# Nanobody side chains at the surface of Immunity protein 8

A glutamate sits in a loop near the C-terminus of Immunity protein 8 from Moraxella cuniculi, with a phenylalanine as its next neighbour. This pairing of negative charge and aromatic ring is typical of the site our nanobody faces.

Target sequence: MQAILKEIYAADADIVLTKYQPEDPDFFDLDLCLLIGASDKEGADIFYLTICTPKWFDEQNFKAPVRGYLLVDCFNLDQIKTKIQHCIEQASGNSWHEIANQINQFALWEFDNYQ

Starting nanobody: QVQLVESGGGLVQAGGSLRLSCAASGFTSSNATAYWYRQAPGKEREWVAAINTGGGLTRYADSVKGRFTISRDNAKNTVYLQMNSLKPEDTAVYYCNVKEYFGGRIDGEYWGQGTQVTVSA

A model of the two together, with the target as the first chain:
Amino acid sequence: MQAILKEIYAADADIVLTKYQPEDPDFFDLDLCLLIGASDKEGADIFYLTICTPKWFDEQNFKAPVRGYLLVDCFNLDQIKTKIQHCIEQASGNSWHEIANQINQFALWEFDNYQ
Amino acid sequence: QVQLVESGGGLVQAGGSLRLSCAASGFTSSNATAYWYRQAPGKEREWVAAINTGGGLTRYADSVKGRFTISRDNAKNTVYLQMNSLKPEDTAVYYCNVKEYFGGRIDGEYWGQGTQVTVSA
């Protein structure tokens, strides 16, 4: 069973990713919804991932381990999609639940507490 | 703070229709997704449908696809589940659920109390 990125969009409904330009290319974050599903089946689950720049991440001053962030030098949608797809392709298993749990290690699965 | 109140449940004959409502206050985040779940007696709670805050993305469990429609009305801050062609196996308590995502985590999760749907043969 293979997982693929079927759709990607900003969590903020007012943001269109193909037109998105951060005001400061070195300091931003953007919450993404990733529609990820099995390549041989219709449907997908939502996984949440926040992209951000290193300067933005440092400003948050996190004091504990975090997940669900992808650090980028600038906003480039094609490069972001390629990186995310590569991470998704590392997940493997015999069931969707097994694959979704592996993806959950880097992007927050919407059903993490309902297995 | 988000508060969820479901309504619209009841008794209906097979083949009939019902419209469930989930009235919500405090949907201030565009990162919120609304869900309908159901739980039949003796069974685990199962996901039925989802709609994002913007309303442009709807998803359905295979068992209800083509029969149920999730929607929202921004003016009323309400999420709906239109249930058509109802079957006895749709009998369950239906729950509204909202999850708010922020910064790599689900920052809030809220449940309604549920509304009973009973479909007679």

All structures and effects on binding here are computed predictions, with no laboratory measurement behind them. Numbering runs sequentially along each chain and follows no antibody scheme. Each round makes replacements in the reference, meaning the best binder so far, and is judged against it.

## Round 1: Tyr101→Phe/Gly103→Arg/Gly104→Ala

All three positions lie in the binder's CDR3. Tyr101 rests against target Asp31 and Tyr48 and hydrogen-bonds to Thr50. The Gly103 backbone bonds to target Tyr69, while Gly104 only grazes the surface. The replacements make predicted binding stronger, and this design becomes the reference.

Phe101 now meets target Tyr48, Leu108 and Glu110. Arg103 forms a salt bridge with target Asp29, lies against Trp56 and bonds through its backbone to Asp31. Ala104 touches target Gly68 and makes a backbone hydrogen bond to Thr50. The new charge pair plausibly helps, but this round cannot divide the credit.

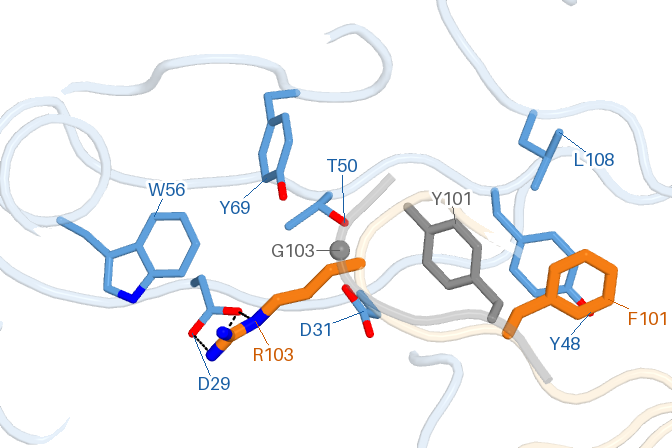
Tyr101→Phe/Gly103→Arg near target Asp29, Tyr48 and Trp56, with old side chains gray, new ones orange and target residues blue. The close-ups each come from a single predicted structure, whose polar contacts are dashed; only those that persist from model to model count as bonds in the text.

## Round 2: Arg59→Ile

Arg59 in CDR2 contacts target Ile46 and forms a salt bridge with Glu110. As a result of the replacement, much predicted affinity is lost. The variant has no reliable bound position. Isoleucine is hydrophobic enough for target Ile46, but presumably lacks the reach and charge needed at Glu110.

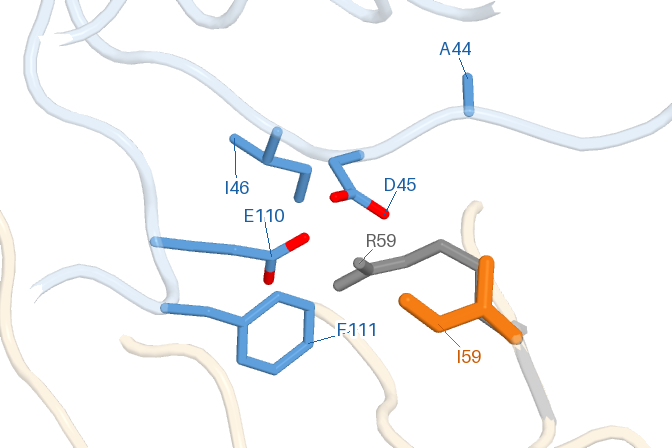
Arg59→Ile laid onto the earlier pose, near target Ile46 and Glu110.

## Round 3: Phe101→Tyr

This restores the starting residue where Phe101 touches target Tyr48, Leu108 and Glu110. The computed effect on binding is essentially null, so the reference keeps phenylalanine.

Tyrosine contacts target Asp31, Tyr48 and Leu108 and recovers the bond to Thr50. Either ring appears to serve, suggesting that the gain in round 1 comes from the other replacements.

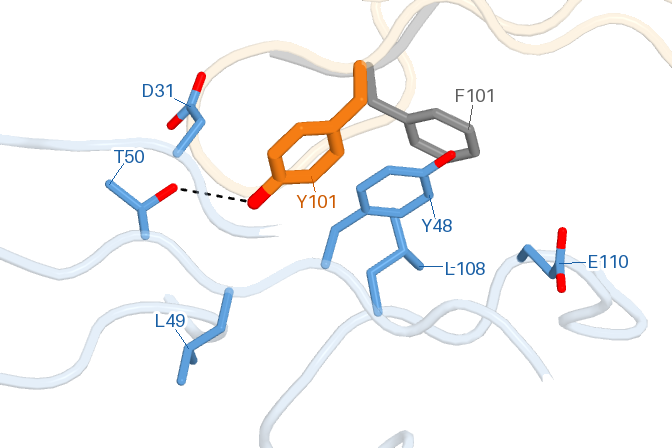
Phe101→Tyr beside target Asp31, Tyr48, Thr50 and Leu108.

## Round 4: Ala104→Gly

Ala104 lies against target Gly68, its backbone bonded to Thr50. Removing its methyl group makes predicted binding much weaker, and no dependable pose emerges. Glycine could form the same backbone bond, so the likely cost is lost packing or extra flexibility in this version of CDR3.

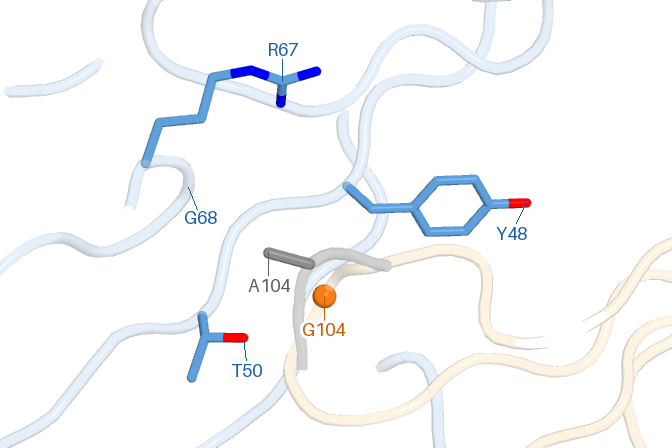
Ala104→Gly beside target Thr50 and Gly68.

## Round 5: Arg59→Leu/Arg103→Trp/Arg105→Ile

Binder Arg59 and Arg103 pair with target Glu110 and Asp29 respectively, while Arg105 in CDR3 brushes target Leu108. With these replacements, predicted affinity drops sharply. The binder cannot be placed with confidence. Losing both salt bridges is a reasonable explanation, though the individual effects are entangled.

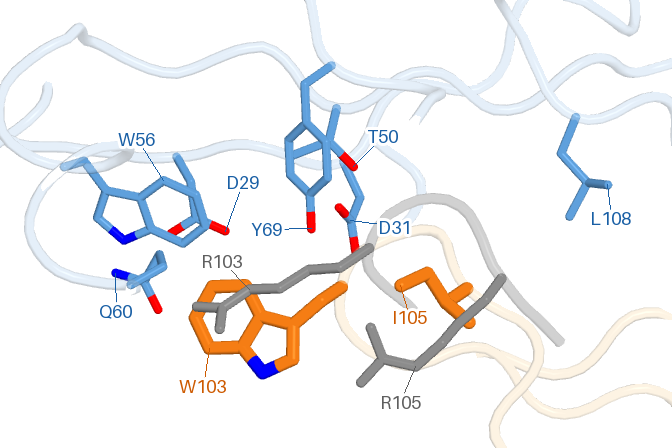
Arg103→Trp/Arg105→Ile laid onto the earlier pose, near target Asp29, Trp56 and Leu108.

## Round 6: Arg59→Lys/Arg103→Asn/Glu109→Asp

The same salt-bridging arginines change, along with Glu109, a CDR3 residue without a steady target contact. The modelled effect on binding is strongly unfavorable, and the pose is uncertain. Lysine keeps its charge with less reach, while asparagine is short and neutral. Because they arrive together, we cannot tell whether lysine alone would serve.

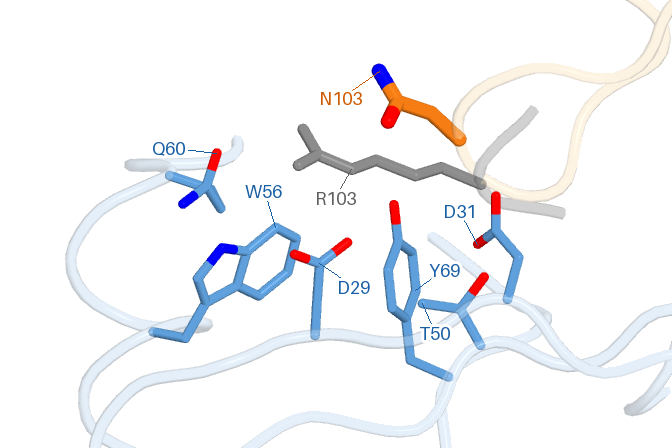
Arg103→Asn laid onto the earlier pose, near target Asp29, Asp31 and Trp56.

## Round 7: Arg103→Leu

Here Arg103, the partner of target Asp29, Asp31 and Trp56, changes alone. Leucine makes predicted binding far weaker, leaving no trustworthy pose. A branched hydrocarbon might suit a tryptophan neighbour, but it offers nothing to a carboxylate and may be awkward beside the target's aspartates.

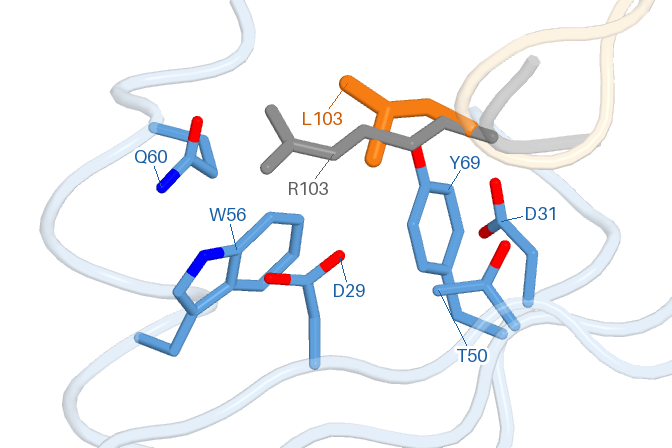
Arg103→Leu beside target Asp29, Asp31 and Trp56.

## Round 8: Asn31→Leu/Lys99→Asp/Phe102→Leu

Asn31 in CDR1 touches target Ala11. In CDR3, Lys99 hydrogen-bonds to the backbone of target Glu110, and Phe102 skims target Asp31. As a result of the replacements, a great deal of computed affinity is lost.

No clear binding mode remains. Asp99 is the natural suspect, since it removes a hydrogen-bond donor and brings negative charge near target Glu110, but it is not tested alone.

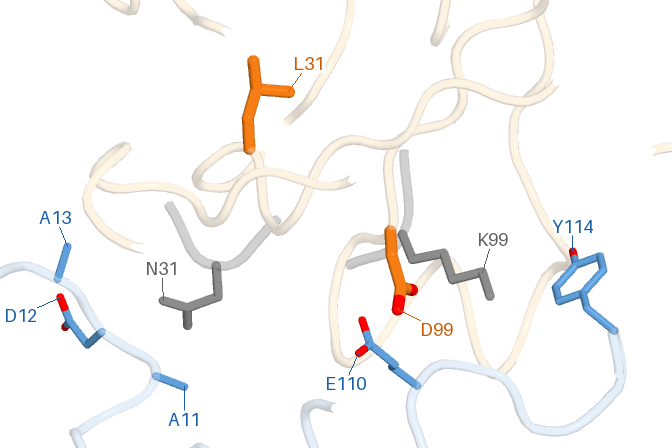
Asn31→Leu/Lys99→Asp laid onto the earlier pose, near target Ala11 and Glu110.

## Round 9: Tyr35→Arg

Tyr35 in CDR1 hydrogen-bonds to target Glu110 and leans on Phe111. The predicted effect of arginine is highly unfavorable, with no settled pose. Positive charge near the glutamate is apparently insufficient. Tyrosine probably fits because its rigid ring meets the phenylalanine while aiming a hydroxyl at the acid.

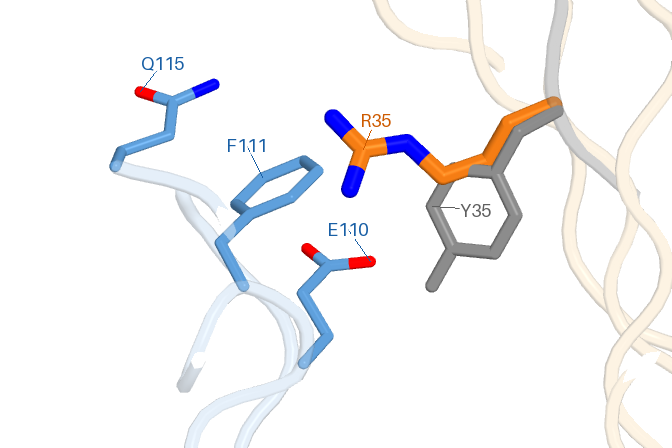
Tyr35→Arg laid onto the earlier pose, near target Glu110 and Phe111.

## Round 10: Phe101→Tyr/Phe102→Tyr/Arg103→Gly

Phe101 contacts target Tyr48, Leu108 and Glu110, Phe102 grazes target Asp31, and Arg103 engages target Asp29, Asp31 and Trp56. The combination makes predicted binding weaker.

Tyr101 keeps target Tyr48 and Leu108 and bonds to the Glu110 backbone, while Tyr102 finds no steady partner. Gly103 retains only the backbone bond to target Asp31. Since tyrosine at 101 is neutral alone, the missing arginine side chain is a likelier cause.

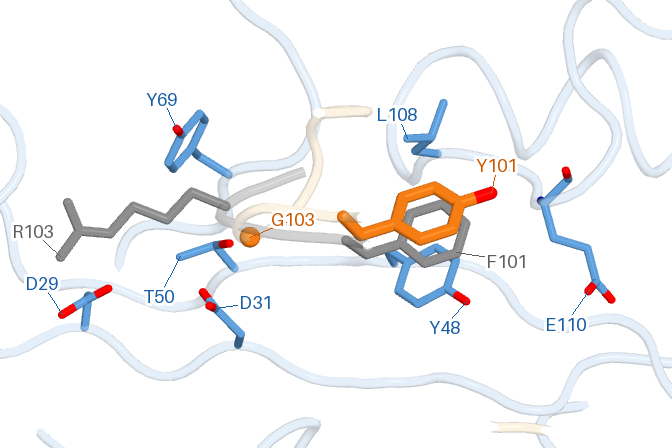
Phe101→Tyr/Arg103→Gly beside target Asp29, Asp31, Tyr48 and Glu110.

## Round 11: Leu57→Ile

Leu57 in CDR2 sits against Leu35 and Ile46 on the target's strands. As a result of the replacement, predicted affinity is gained, and Ile57 joins the reference.

Isoleucine contacts target Tyr9 and Leu35. Elsewhere, binder Ser30 gains a hydrogen bond to target Asp12, and binder Thr53 and Phe101 meet target Ala13 and Asp31 respectively. Branching closer to the backbone may seat the whole nanobody more snugly.

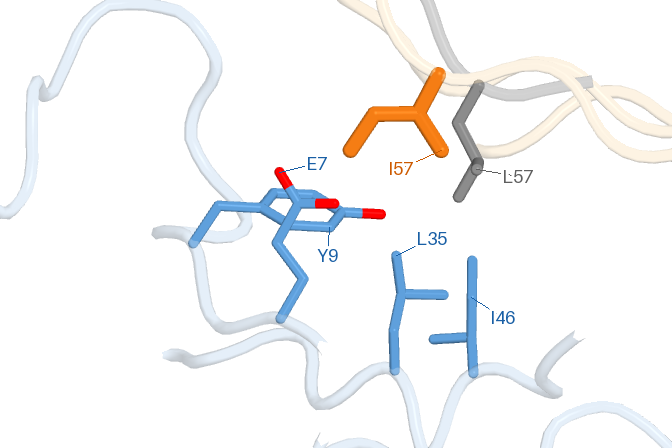
Leu57→Ile beside target Tyr9, Leu35 and Ile46.

## Round 12: Asn52→Gly

Asn52 in CDR2 makes only glancing contact with target Tyr9. The computed effect of glycine is strongly unfavorable, and the binder's placement becomes unreliable. So faint a contact does not explain this; asparagine may instead help maintain the loop's shape.

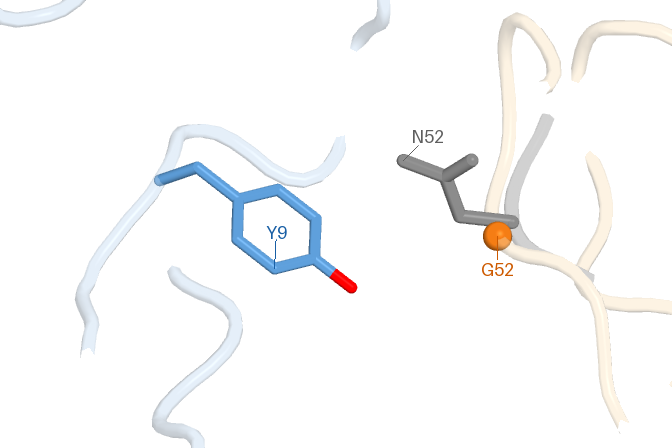
Asn52→Gly laid onto the earlier pose, near target Tyr9.

## Round 13: Phe102→Arg

Phe102 in CDR3 just reaches target Asp31. Arginine makes predicted binding stronger and is carried into the reference.

Its contact with target Asp31 remains marginal. Binder Tyr35 gains a hydrogen bond to target Tyr48, while Phe101 leaves target Leu108. Direct contacts give no clear explanation, although longer-range attraction to the acidic surface is plausible.

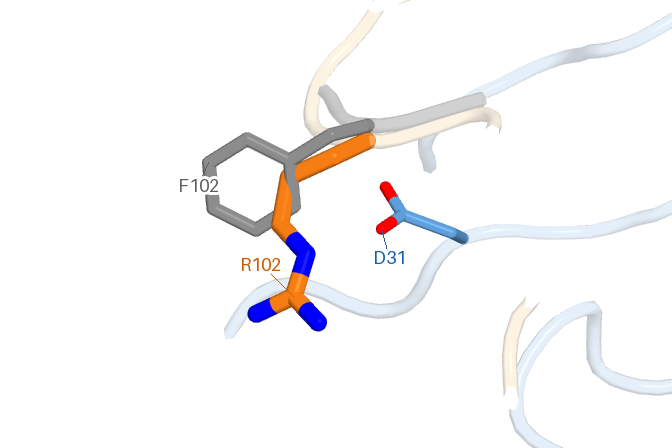
Phe102→Arg beside target Asp31.

## Round 14: Asn31→Arg/Gly54→Ser/Arg105→Gln

Binder Asn31 now rests on target Asp12. Gly54 in CDR2 and Arg105 in CDR3 lightly touch target Ala13 and Leu108 respectively. With these replacements, predicted affinity is neither appreciably gained nor lost, and the reference stands.

Arg31 forms salt bridges with target Asp12 and Asp31, while the other two positions stay peripheral. The bridges may merely repay the cost of shedding water, or the replacements may offset one another.

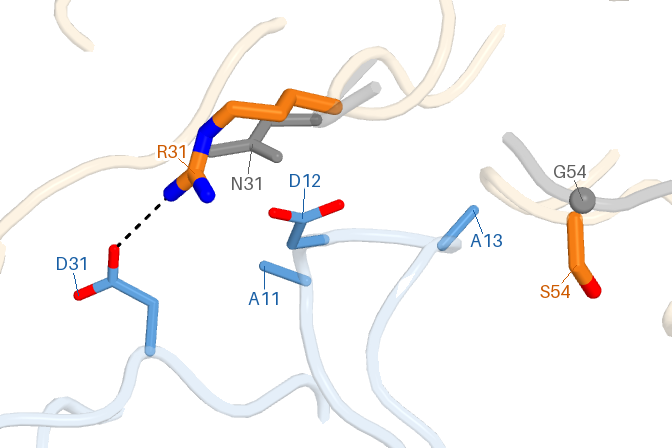
Asn31→Arg/Gly54→Ser beside target Asp12, Ala13 and Asp31.

## Round 15: Thr33→Ser

Thr33 in CDR1 hydrogen-bonds to target Tyr48. The modelled effect of serine is unfavorable.

Despite keeping a hydroxyl, Ser33 only brushes target Ile46 and Tyr48. Binder Tyr35 also loses target Phe111, though Thr53 gains a bond to the backbone of target Ala11. Threonine's methyl group probably helps orient its hydroxyl.

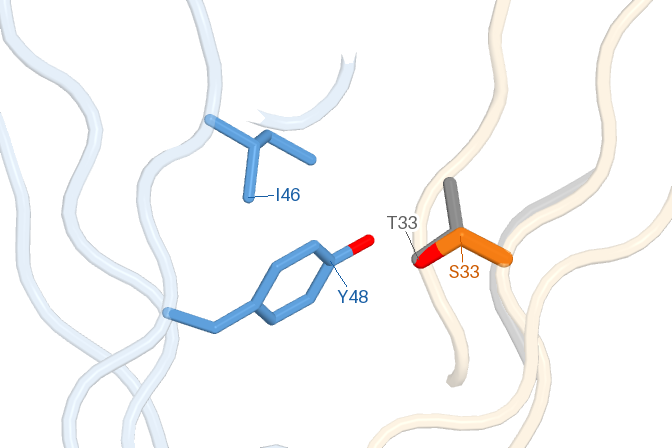
Thr33→Ser beside target Ile46 and Tyr48.

## Round 16: Ile57→Leu

Ile57 lies against target Tyr9 and Leu35. Returning to leucine makes predicted binding weaker.

Leucine touches the same residues, but binder Asn52 loses target Tyr9, and Arg59 loses a hydrogen bond to the backbone of target Ala44. As in round 11, side-chain shape here seems to act through other binder residues.

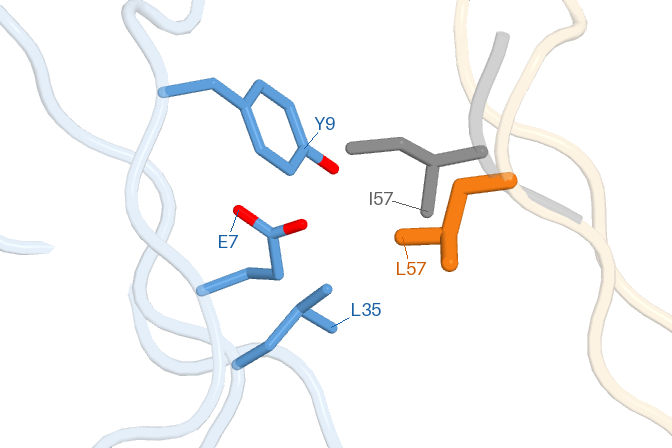
Ile57→Leu beside target Tyr9 and Leu35.

## Round 17: Lys99→Arg

Lys99 donates a hydrogen bond to the backbone of target Glu110. As a result of the replacement, expected affinity hardly changes, and lysine stays.

Arginine preserves the bond and reaches target Tyr114, but binder Thr33 loses its bond to target Tyr48, and Tyr35 parts from target Phe111. These gains and losses may cancel.

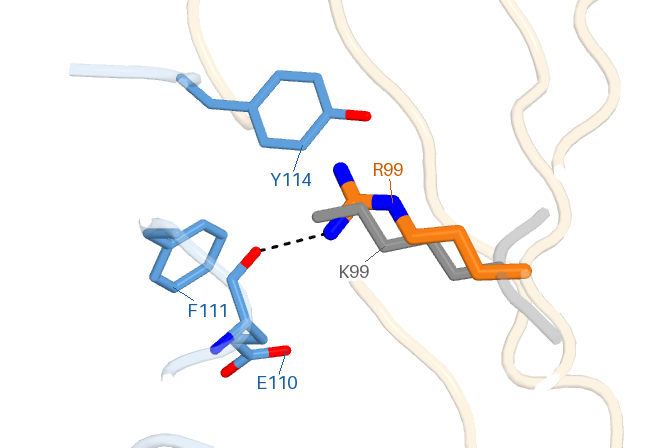
Lys99→Arg beside target Glu110, Phe111 and Tyr114.

## Round 18: Arg59→Tyr

Arg59 now lies along target Leu35 and Ile46, bonds to the Ala44 backbone and pairs with Glu110. The predicted effect of tyrosine is severely unfavorable.

The pose shifts, with Tyr59 against target Glu7, Tyr9 and Leu35. Binder Tyr37 takes over from Tyr35 in bonding to target Glu110, and Thr33 loses its bond to target Tyr48. Arginine's combination of length and a charged, hydrogen-bonding tip appears to fix the binder's orientation.

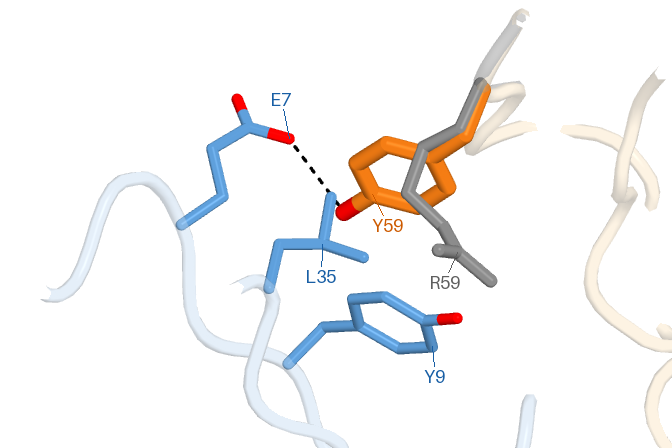
Arg59→Tyr near target Glu7, Tyr9 and Leu35, with the old binder laid onto the new pose.

## Round 19: Arg103→Gly

Arg103 pairs with target Asp29, rests on Trp56 and bonds through its backbone to Asp31 and Tyr69. Glycine makes predicted binding much weaker.

Of these contacts, only the bond to target Asp31 survives. Binder Ser30, Asn31 and Tyr35 also lose contacts with target Ala13, Asp12 and Tyr48 respectively, suggesting that the arginine steadies the interface beyond its own loop.

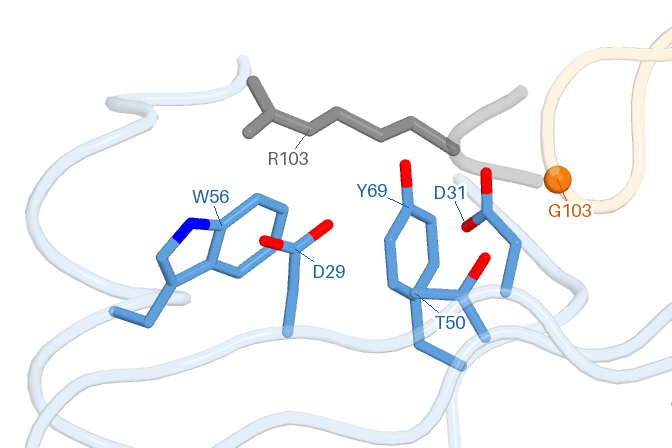
Arg103→Gly beside target Asp29, Asp31, Trp56 and Tyr69.

## The resulting design: Leu57→Ile/Tyr101→Phe/Phe102→Arg/Gly103→Arg/Gly104→Ala

The best design combines rounds 1, 11 and 13. It is predicted to bind far better than the starting nanobody, and its interface is modelled with confidence.

Final sequence: QVQLVESGGGLVQAGGSLRLSCAASGFTSSNATAYWYRQAPGKEREWVAAINTGGGITRYADSVKGRFTISRDNAKNTVYLQMNSLKPEDTAVYYCNVKEFRRARIDGEYWGQGTQVTVSA

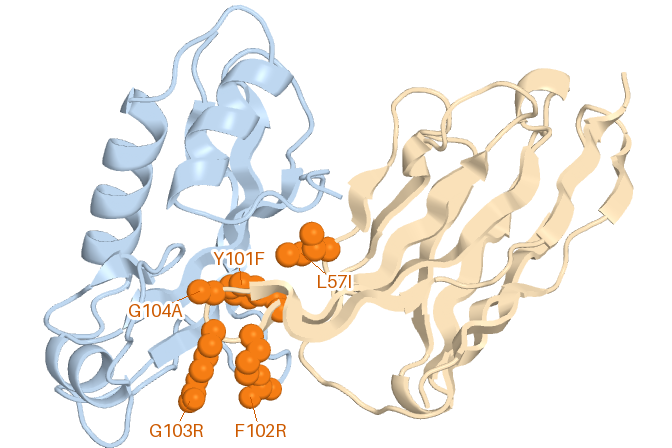
The whole final complex, with the target pale blue, the binder pale orange and side chains that differ from the start as orange spheres.

## What this target wants

The predictions favor arginines at binder positions 59 and 103, pairing with target Glu110 and Asp29 while resting on hydrophobic neighbours. Around target Glu110 they also favor tyrosine at binder position 35 and a positive donor, lysine or arginine, at 99. Arginine is preferred to phenylalanine at 102, although the variant with added salt bridges at 31 brings no net gain.

Shape matters alongside charge. Target Tyr48 is well served by binder Thr33 and either phenylalanine or tyrosine at 101. Target Tyr9 and Leu35 favor isoleucine over leucine at binder position 57, and alanine at 104 suits the surface by target Thr50 and Gly68.

In the binder, the predictions argue against replacing either anchoring arginine, putting arginine at 35, trimming Thr33 to serine, or using glycine at 52 or 104. Negative charge at 99 is probably also best avoided, though that inference rests on a combined replacement.